The starting design is a 63-residue minibinder modelled against SoxY, a sulfur oxidation protein from Pseudomonadota. It sits with its third and fourth strands paired, backbone to backbone, with two strands of the target.

Target sequence: MAATQPALPELIARLTDGAVPVRGRITLEIPALVENGNSVDTRIVVECPMTEADHVRWIHLIAEKNPFPDMARFHLGPRSGRAEVATTLRLATSQKVTAVAALSTGSYLMSDADVVVTLSACIDGG

Starting binder sequence: MIEYYLDGDHLKLKFPDIDTYVELNLEGFKYETIEIEINGKKRARIDLEKDPDTKKPKVKELQ

The binder's third strand runs along target Glu84 to Thr88, and its fourth along target Arg73 to His75. The stretch joining them meets a target loop that carries Arg79, Ser80 and Arg82. Below, residues numbered up to 63 are always the binder's, and higher numbers are the target's.

All structures and binding effects described here are predicted by computation, not measured. Each design is built from, and compared with, the best one so far, called the template.

## Design 1: Position 36

Q: Ile36, in the fourth strand, rests against target Phe74. What happens on mutating Ile36 to Tyr?

A: The mutation is predicted to be strongly deleterious. No reliable bound arrangement emerges, so there are no new contacts to inspect. The larger ring may not fit beside Phe74 while the strands stay paired.

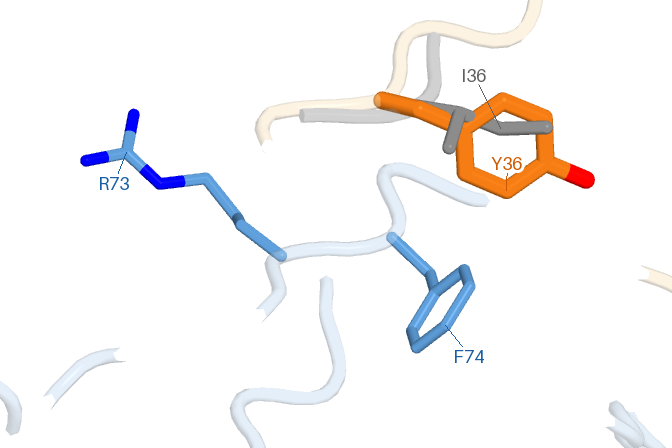
Ile36 to Tyr beside target Arg73 and Phe74, with the old side chain in gray, the new one in orange and target residues in blue. Throughout, dashed lines are the polar contacts of just the one model drawn; the text counts only contacts that most of the models share.

## Design 2: Position 31

Q: Tyr31, in the fourth strand, hydrogen-bonds through its backbone to target Arg79. Does Tyr31 to Arg make a difference?

A: The modelled interface improves greatly, and this design becomes the template. Arg31 keeps the same bond, while Leu48 gains contact with target Ser80 and Glu27 loses its backbone bond to Arg82. These contacts hardly explain the gain, though a flexible polar side chain may suit this spot better than a ring.

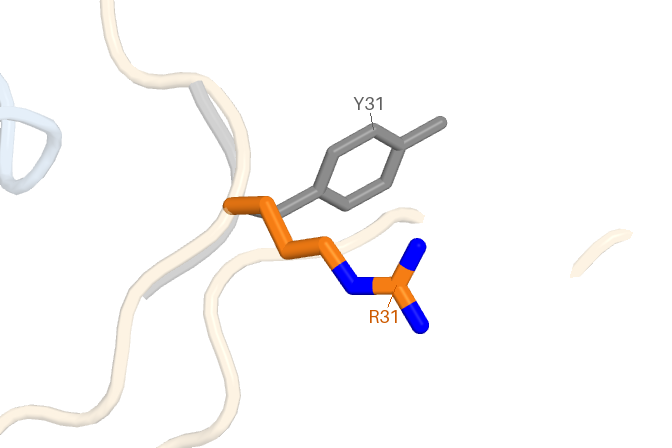
Tyr31 to Arg, with no target residue near enough to be drawn.

## Design 3: Positions 32 and 35

Q: In the fourth strand, Glu32 lies against target Gly77, Arg79 and Ser80 and forms a salt bridge with Arg79, while Glu35 pairs with the backbone of His75. How do Glu32 to Asp and Glu35 to Leu fare together?

A: The pair is predicted to strengthen binding and is carried forward. Asp32 trades the salt bridge for hydrogen bonds to the backbone of Arg79 and Ser80. Leu35 keeps its pairing and lies against His75, and Glu27 loses its salt bridge to Arg82. The shorter acid may fit the target loop better, but either mutation could be responsible.

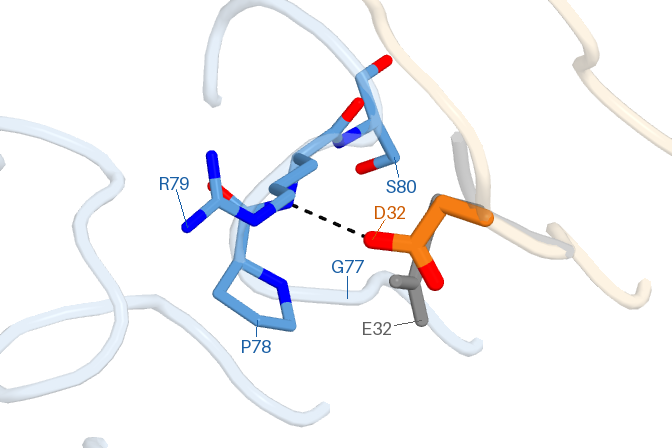
Glu32 to Asp beside target Gly77, Pro78, Arg79 and Ser80.

## Design 4: Positions 29, 39 and 48

Q: Loop residue Phe29 grazes target Arg79 to Gly81, loop residue Asn39 touches Phe68 and pairs with the Met71 backbone, and fifth-strand Leu48 contacts Ser80. What follows from Phe29 to Val, Asn39 to Thr and Leu48 to Ile?

A: This design scores far below the template. The binder docks differently, with Thr39 now at Ser80, Gly81 and Glu84, and neither Val29 nor Ile48 in lasting contact. The combination apparently undermines the original arrangement.

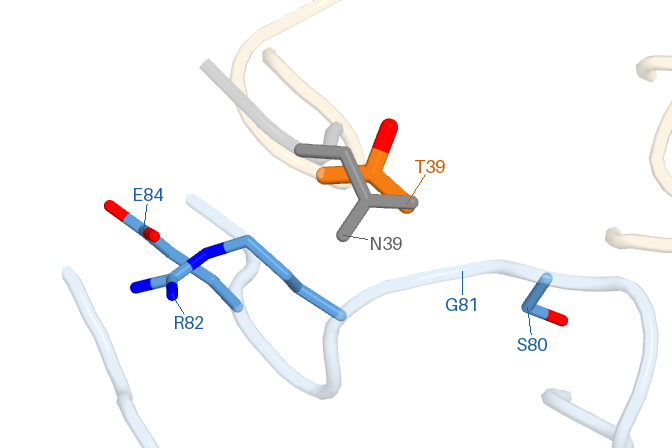
Asn39 to Thr near target Ser80, Gly81, Arg82 and Glu84, with the old binder overlaid on the new pose.

## Design 5: Position 21

Q: Tyr21, in the third strand, bonds through its backbone to target Thr87 and Thr88. What does Tyr21 to His do?

A: It is predicted to be neutral, and the template stays. His21 keeps those bonds, and Phe29 settles against Ser80. Histidine, another polar ring, seems able to support the same pairing.

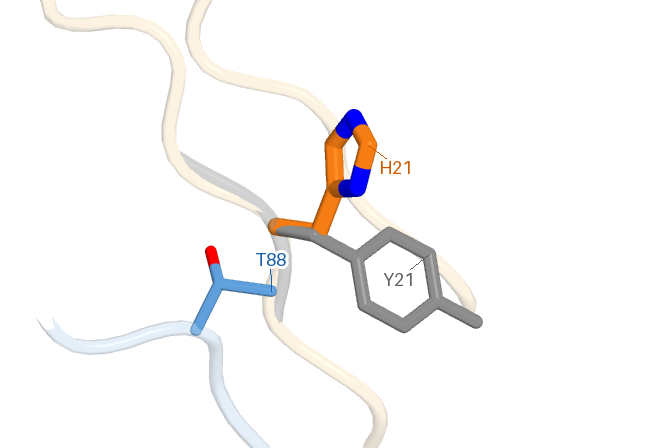
Tyr21 to His beside target Thr88.

## Design 6: Positions 22 and 30

Q: Third-strand Val22 touches target Phe74, and loop residue Lys30 lies against Arg79 and pairs with its backbone. What about Val22 to Tyr with Lys30 to Gln?

A: The modelled interface deteriorates sharply. Tyr22 reaches Thr87 as well as Phe74, Gln30 keeps the Arg79 contacts, and Phe29 meets Ser80. Crowding around Phe74 is plausible, as in design 1, although the effect of Gln30 cannot be separated out.

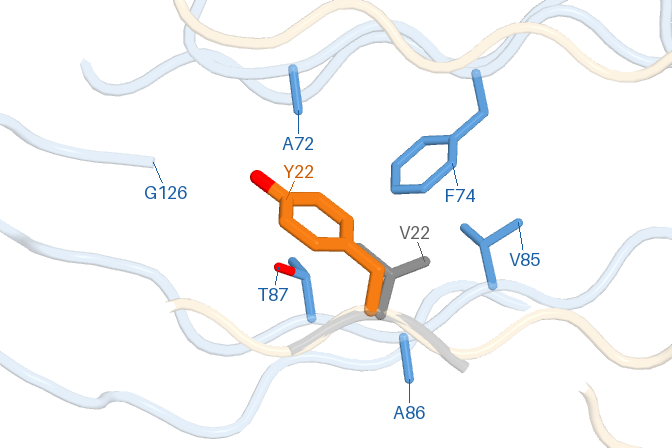
Val22 to Tyr among target residues including Phe74, Val85 and Thr87.

## Design 7: Position 29

Q: Phe29 only brushes target Arg79, Ser80 and Gly81. How does Phe29 to Val behave by itself?

A: It is predicted to weaken binding and is set aside. Val29 rests on Ser80, but Asn25 loses its backbone bond to target Glu84. In this template, the smaller loop residue may shift the neighboring strand.

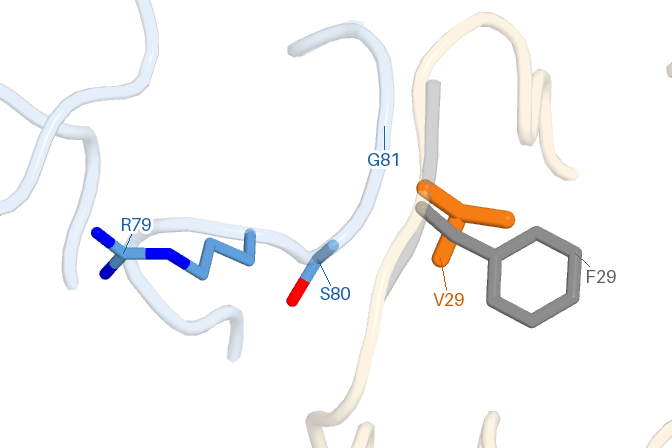
Phe29 to Val beside target Arg79, Ser80 and Gly81.

## Design 8: Positions 1, 23 and 29

Q: Terminal Met1 has no lasting target contact, third-strand Glu23 pairs with the backbone of Ala86, and Phe29 skims the target loop. What comes of Met1 to Gly, Glu23 to Thr and Phe29 to Val?

A: The combination is favored by the calculation and becomes the template. Gly1 stays uninvolved, Thr23 keeps the pairing, and Val29 contacts Ser80 as Leu48 leaves it. Since Val29 alone is disfavored, one or both companion mutations presumably compensate. Threonine's preference for strands is a possible reason.

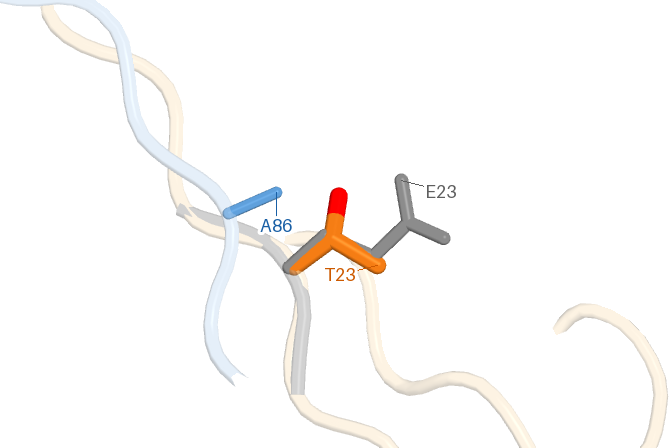
Glu23 to Thr beside target Ala86.

## Design 9: Position 26

Q: Loop residue Leu26 makes glancing contact with target Ser80 and Gly81. Does Leu26 to Val matter?

A: The design scores below the template. Val26 makes the same faint contact, so the interface offers no explanation. A shorter, beta-branched side chain may support the binder's own loop less well.

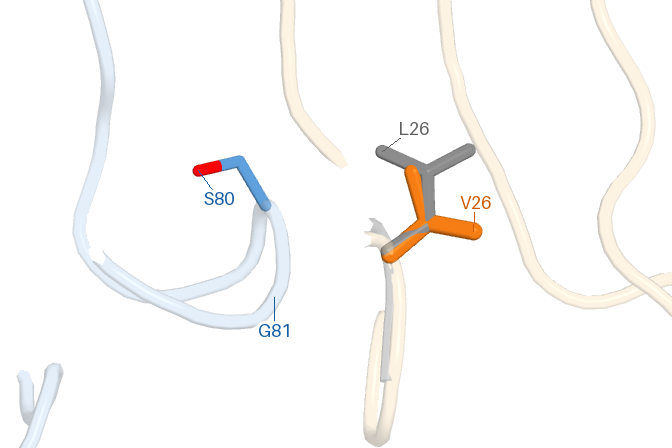
Leu26 to Val near target Ser80 and Gly81.

## Design 10: Positions 27, 41 and 43

Q: Loop residue Glu27 lies against target Arg82. In the fifth strand, Lys41 grazes Gly126 and Arg43 has no lasting target contact. What is the effect of Glu27 to Met, Lys41 to Arg and Arg43 to Met?

A: They are strongly disfavored by the calculation. Met27 still touches Arg82, while Arg41 and Met43 do not engage the target. Asp32 gains a hydrogen bond to Ser80, and Asn25 loses its backbone bond to Glu84. Removing negative charge beside Arg82 may contribute, even without a salt bridge to break.

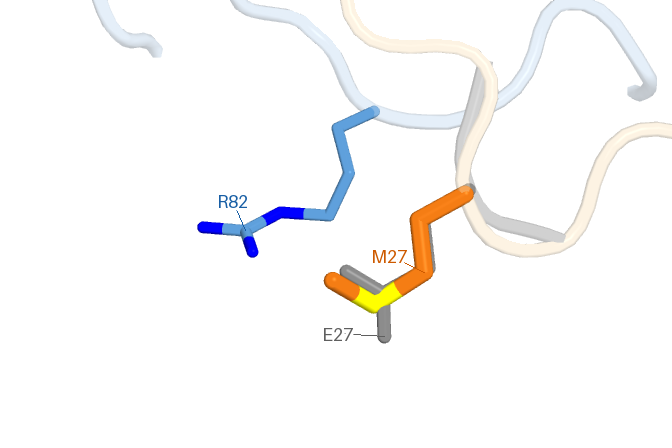
Glu27 to Met beside target Arg82.

## Design 11: Positions 25, 30 and 43

Q: Third-strand Asn25 pairs with the backbones of target Arg82 and Glu84, and its side chain hydrogen-bonds to Glu84. Lys30 pairs with Arg79, and Arg43 is outside the interface. How do Asn25 to Ala, Lys30 to Leu and Arg43 to Leu fare?

A: They are predicted to weaken binding greatly. Ala25 loses the side-chain bond and the Arg82 pairing, and Tyr21 loses its bonds to Thr88. Leu30 still holds Arg79, and new bonds elsewhere, including His10 to target Glu84, do not compensate. Loss of the Asn25 amide is a plausible cause, though not an isolated one.

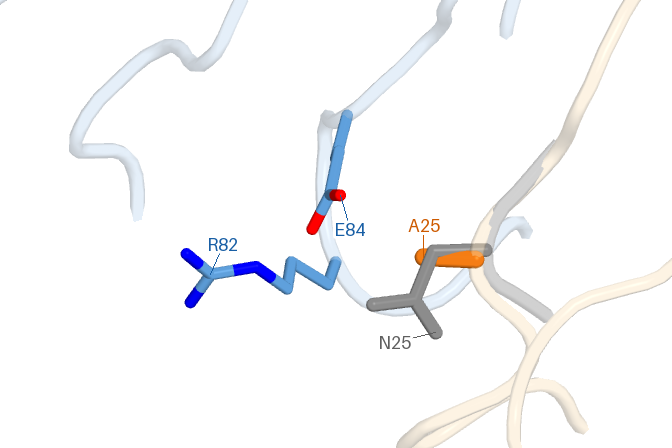
Asn25 to Ala beside target Arg82 and Glu84.

## Design 12: Position 21

Q: In this template, Tyr21 leans on target Thr88 besides making its backbone bonds. What does Tyr21 to Phe, which removes only the hydroxyl, change?

A: The mutation is predicted to be deleterious. Phe21 keeps the local contacts and Leu48 returns to Ser80, but Asn25 loses its backbone bond to Glu84. Given the neutral histidine earlier, a polar group on the ring may help, though no contact shows why.

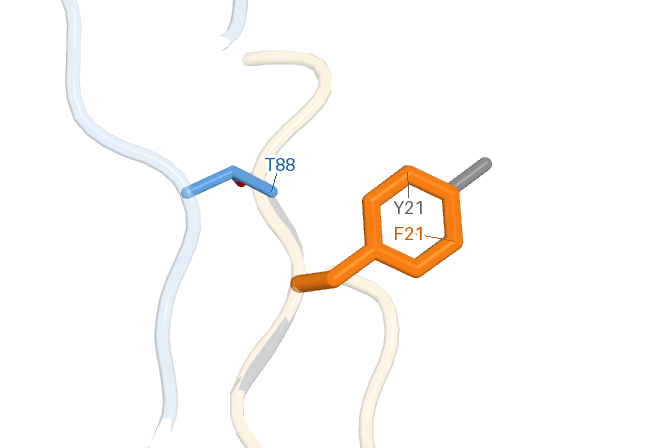
Tyr21 to Phe beside target Thr88.

## Design 13: Positions 27 and 41

Q: Glu27 rests on target Arg82, and Lys41 just reaches Gly126. What happens with Glu27 to Leu and Lys41 to Glu?

A: The modelled interface deteriorates severely. Leu27 stays against Arg82, and Glu41 makes no lasting contact. Asp32 again gains a bond to Ser80 while Asn25 loses its backbone bond to Glu84. The resemblance to design 10 suggests that Arg82 prefers an acidic neighbor, but both designs also change Lys41.

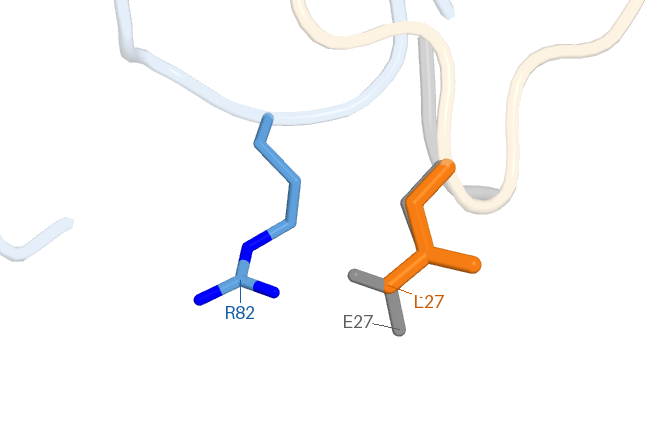
Glu27 to Leu beside target Arg82.

## Design 14: Positions 25 and 39

Q: Asn25 bonds to target Arg82 and Glu84, and Asn39 to the backbone of Met71. What results from Asn25 to Val with Asn39 to Met?

A: The design scores far below the template. Met39 keeps its pairing and adds side-chain contact with Met71, but Val25 has no hydrogen bonds to Glu84. Lys30 and Arg31 also lose their bonds to Arg79, and Val29 leaves Ser80. The hold on the target loop seems to loosen, perhaps starting at position 25.

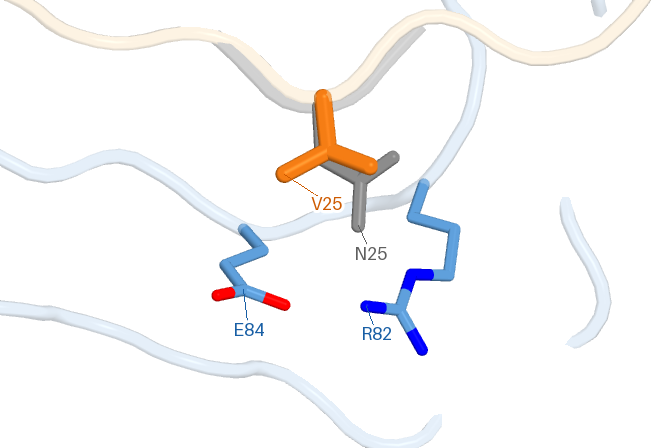
Asn25 to Val beside target Arg82 and Glu84.

## Design 15: Position 37

Q: Fourth-strand Glu37 pairs with the backbone of target Arg73, forms a salt bridge with its side chain and hydrogen-bonds to His75. What does Glu37 to Leu do?

A: It is predicted to be highly deleterious. The binder moves to a different placement, with Leu37 paired against Ala86. Leucine can make neither polar side-chain interaction, which suggests that Glu37 helps determine which target strand this part of the binder joins.

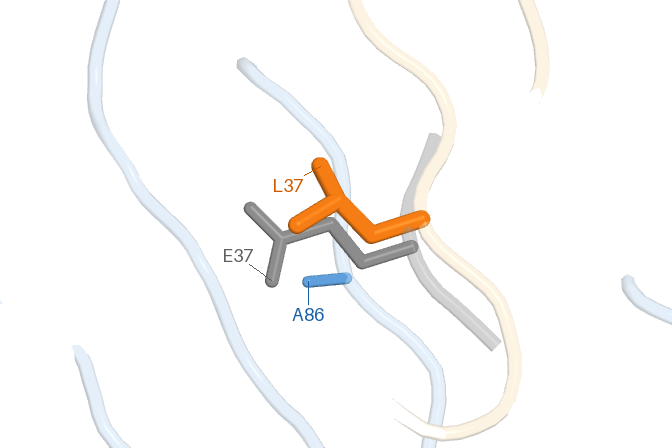
Glu37 to Leu beside target Ala86, with the old binder overlaid on the new pose.

## Design 16: Positions 18, 31 and 41

Q: The backbones of loop residue Ile18 and of Arg31 bond to target Arg90 and Arg79 respectively, and Lys41 brushes Gly126. How do Ile18 to Tyr, Arg31 to Val and Lys41 to Tyr fare?

A: The set is heavily disfavored by the calculation. Both backbone bonds survive, Tyr41 does not engage the target, and Asn25 loses its backbone bond to Glu84, despite added contacts at Asp32 and Glu37. Losing a polar residue at position 31 may matter, but the contacts single out no cause.

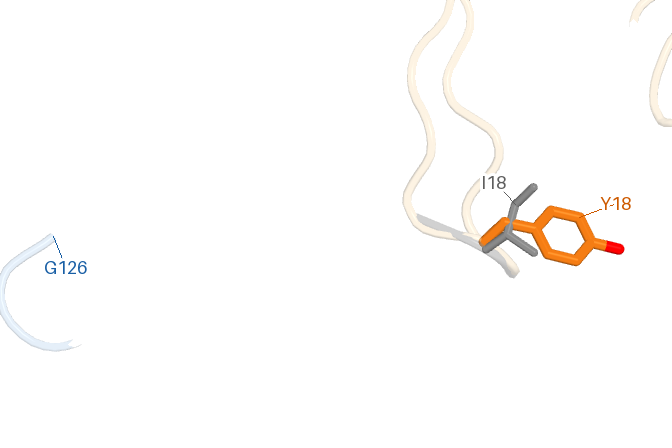
Ile18 to Tyr with target Gly126.

## Design 17: Positions 25, 31 and 35

Q: Asn25 bonds to target Arg82 and Glu84, Arg31 to Arg79, and Leu35 to His75. What if Asn25 to Ser joins two reversions, Arg31 to Tyr and Leu35 to Glu?

A: Binding is predicted to weaken greatly. Ser25 touches Glu84 but makes none of the asparagine's hydrogen bonds. Tyr31 and Glu35 keep the existing contacts, and Glu27 and Asp32 gain bonds to the target loop. Both the lost bonds and the reversal of design 2 probably contribute.

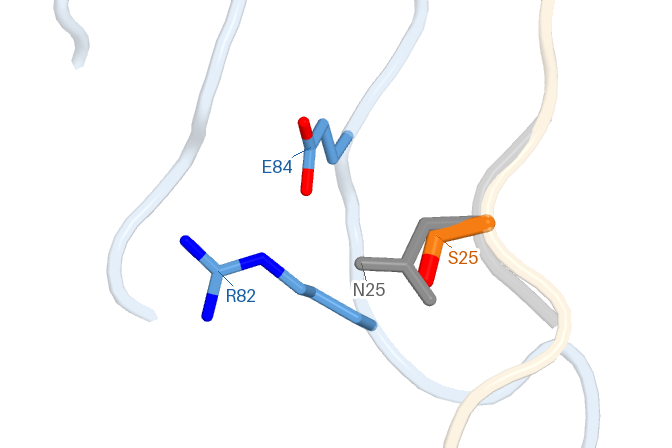
Asn25 to Ser beside target Arg82 and Glu84.

## Design 18: Position 31

Q: Arg31 bonds through its backbone to target Arg79. What does reversing its charge, with Arg31 to Glu, do?

A: The mutation is predicted to be neutral, so the template keeps Arg31. Glu31 makes the same backbone bond. The gain in design 2 therefore probably reflects replacing tyrosine with a flexible polar residue, whatever the sign of its charge.

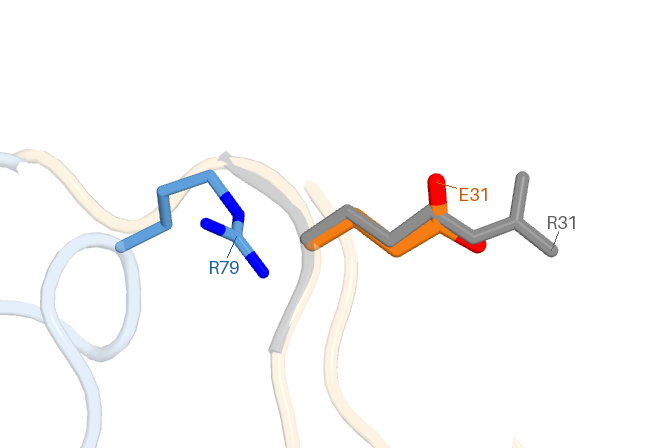
Arg31 to Glu beside target Arg79.

## The resulting binder

Design 8 is the best overall. It scores far above the starting design, and its interface is predicted with confidence. It carries Met1 to Gly, Glu23 to Thr, Phe29 to Val, Tyr31 to Arg, Glu32 to Asp and Glu35 to Leu.

Final binder sequence: GIEYYLDGDHLKLKFPDIDTYVTLNLEGVKRDTILIEINGKKRARIDLEKDPDTKKPKVKELQ

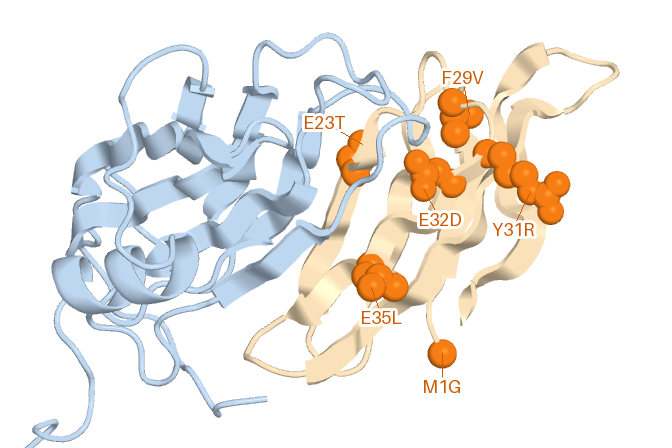
The whole final complex, with the target in pale blue, the binder in pale orange and side chains that differ from the start as orange spheres.

## What SoxY asks of a binder

The predictions favor a binder that pairs with both target strands, through positions 21 to 25 and 35 to 39, and holds the loop between them. Polar side chains appear to secure this arrangement. The clearest case is Glu37 against target Arg73 and His75. Asn25 at target Glu84, Glu27 beside Arg82, and Asp32 at the backbone of Arg79 and Ser80 are also favored, as are Thr23 and Leu35, though only on the evidence of combined mutations.

Against target Phe74, the calculations prefer the compact hydrophobic side chains of Ile36 and, less certainly, Val22. They also favor a polar ring at position 21, leucine over valine at 26, and a flexible residue of either charge at 31. They argue against tyrosine at 31 or beside Phe74, and against hydrophobic replacements for Glu37 and probably for Asn25 and Glu27.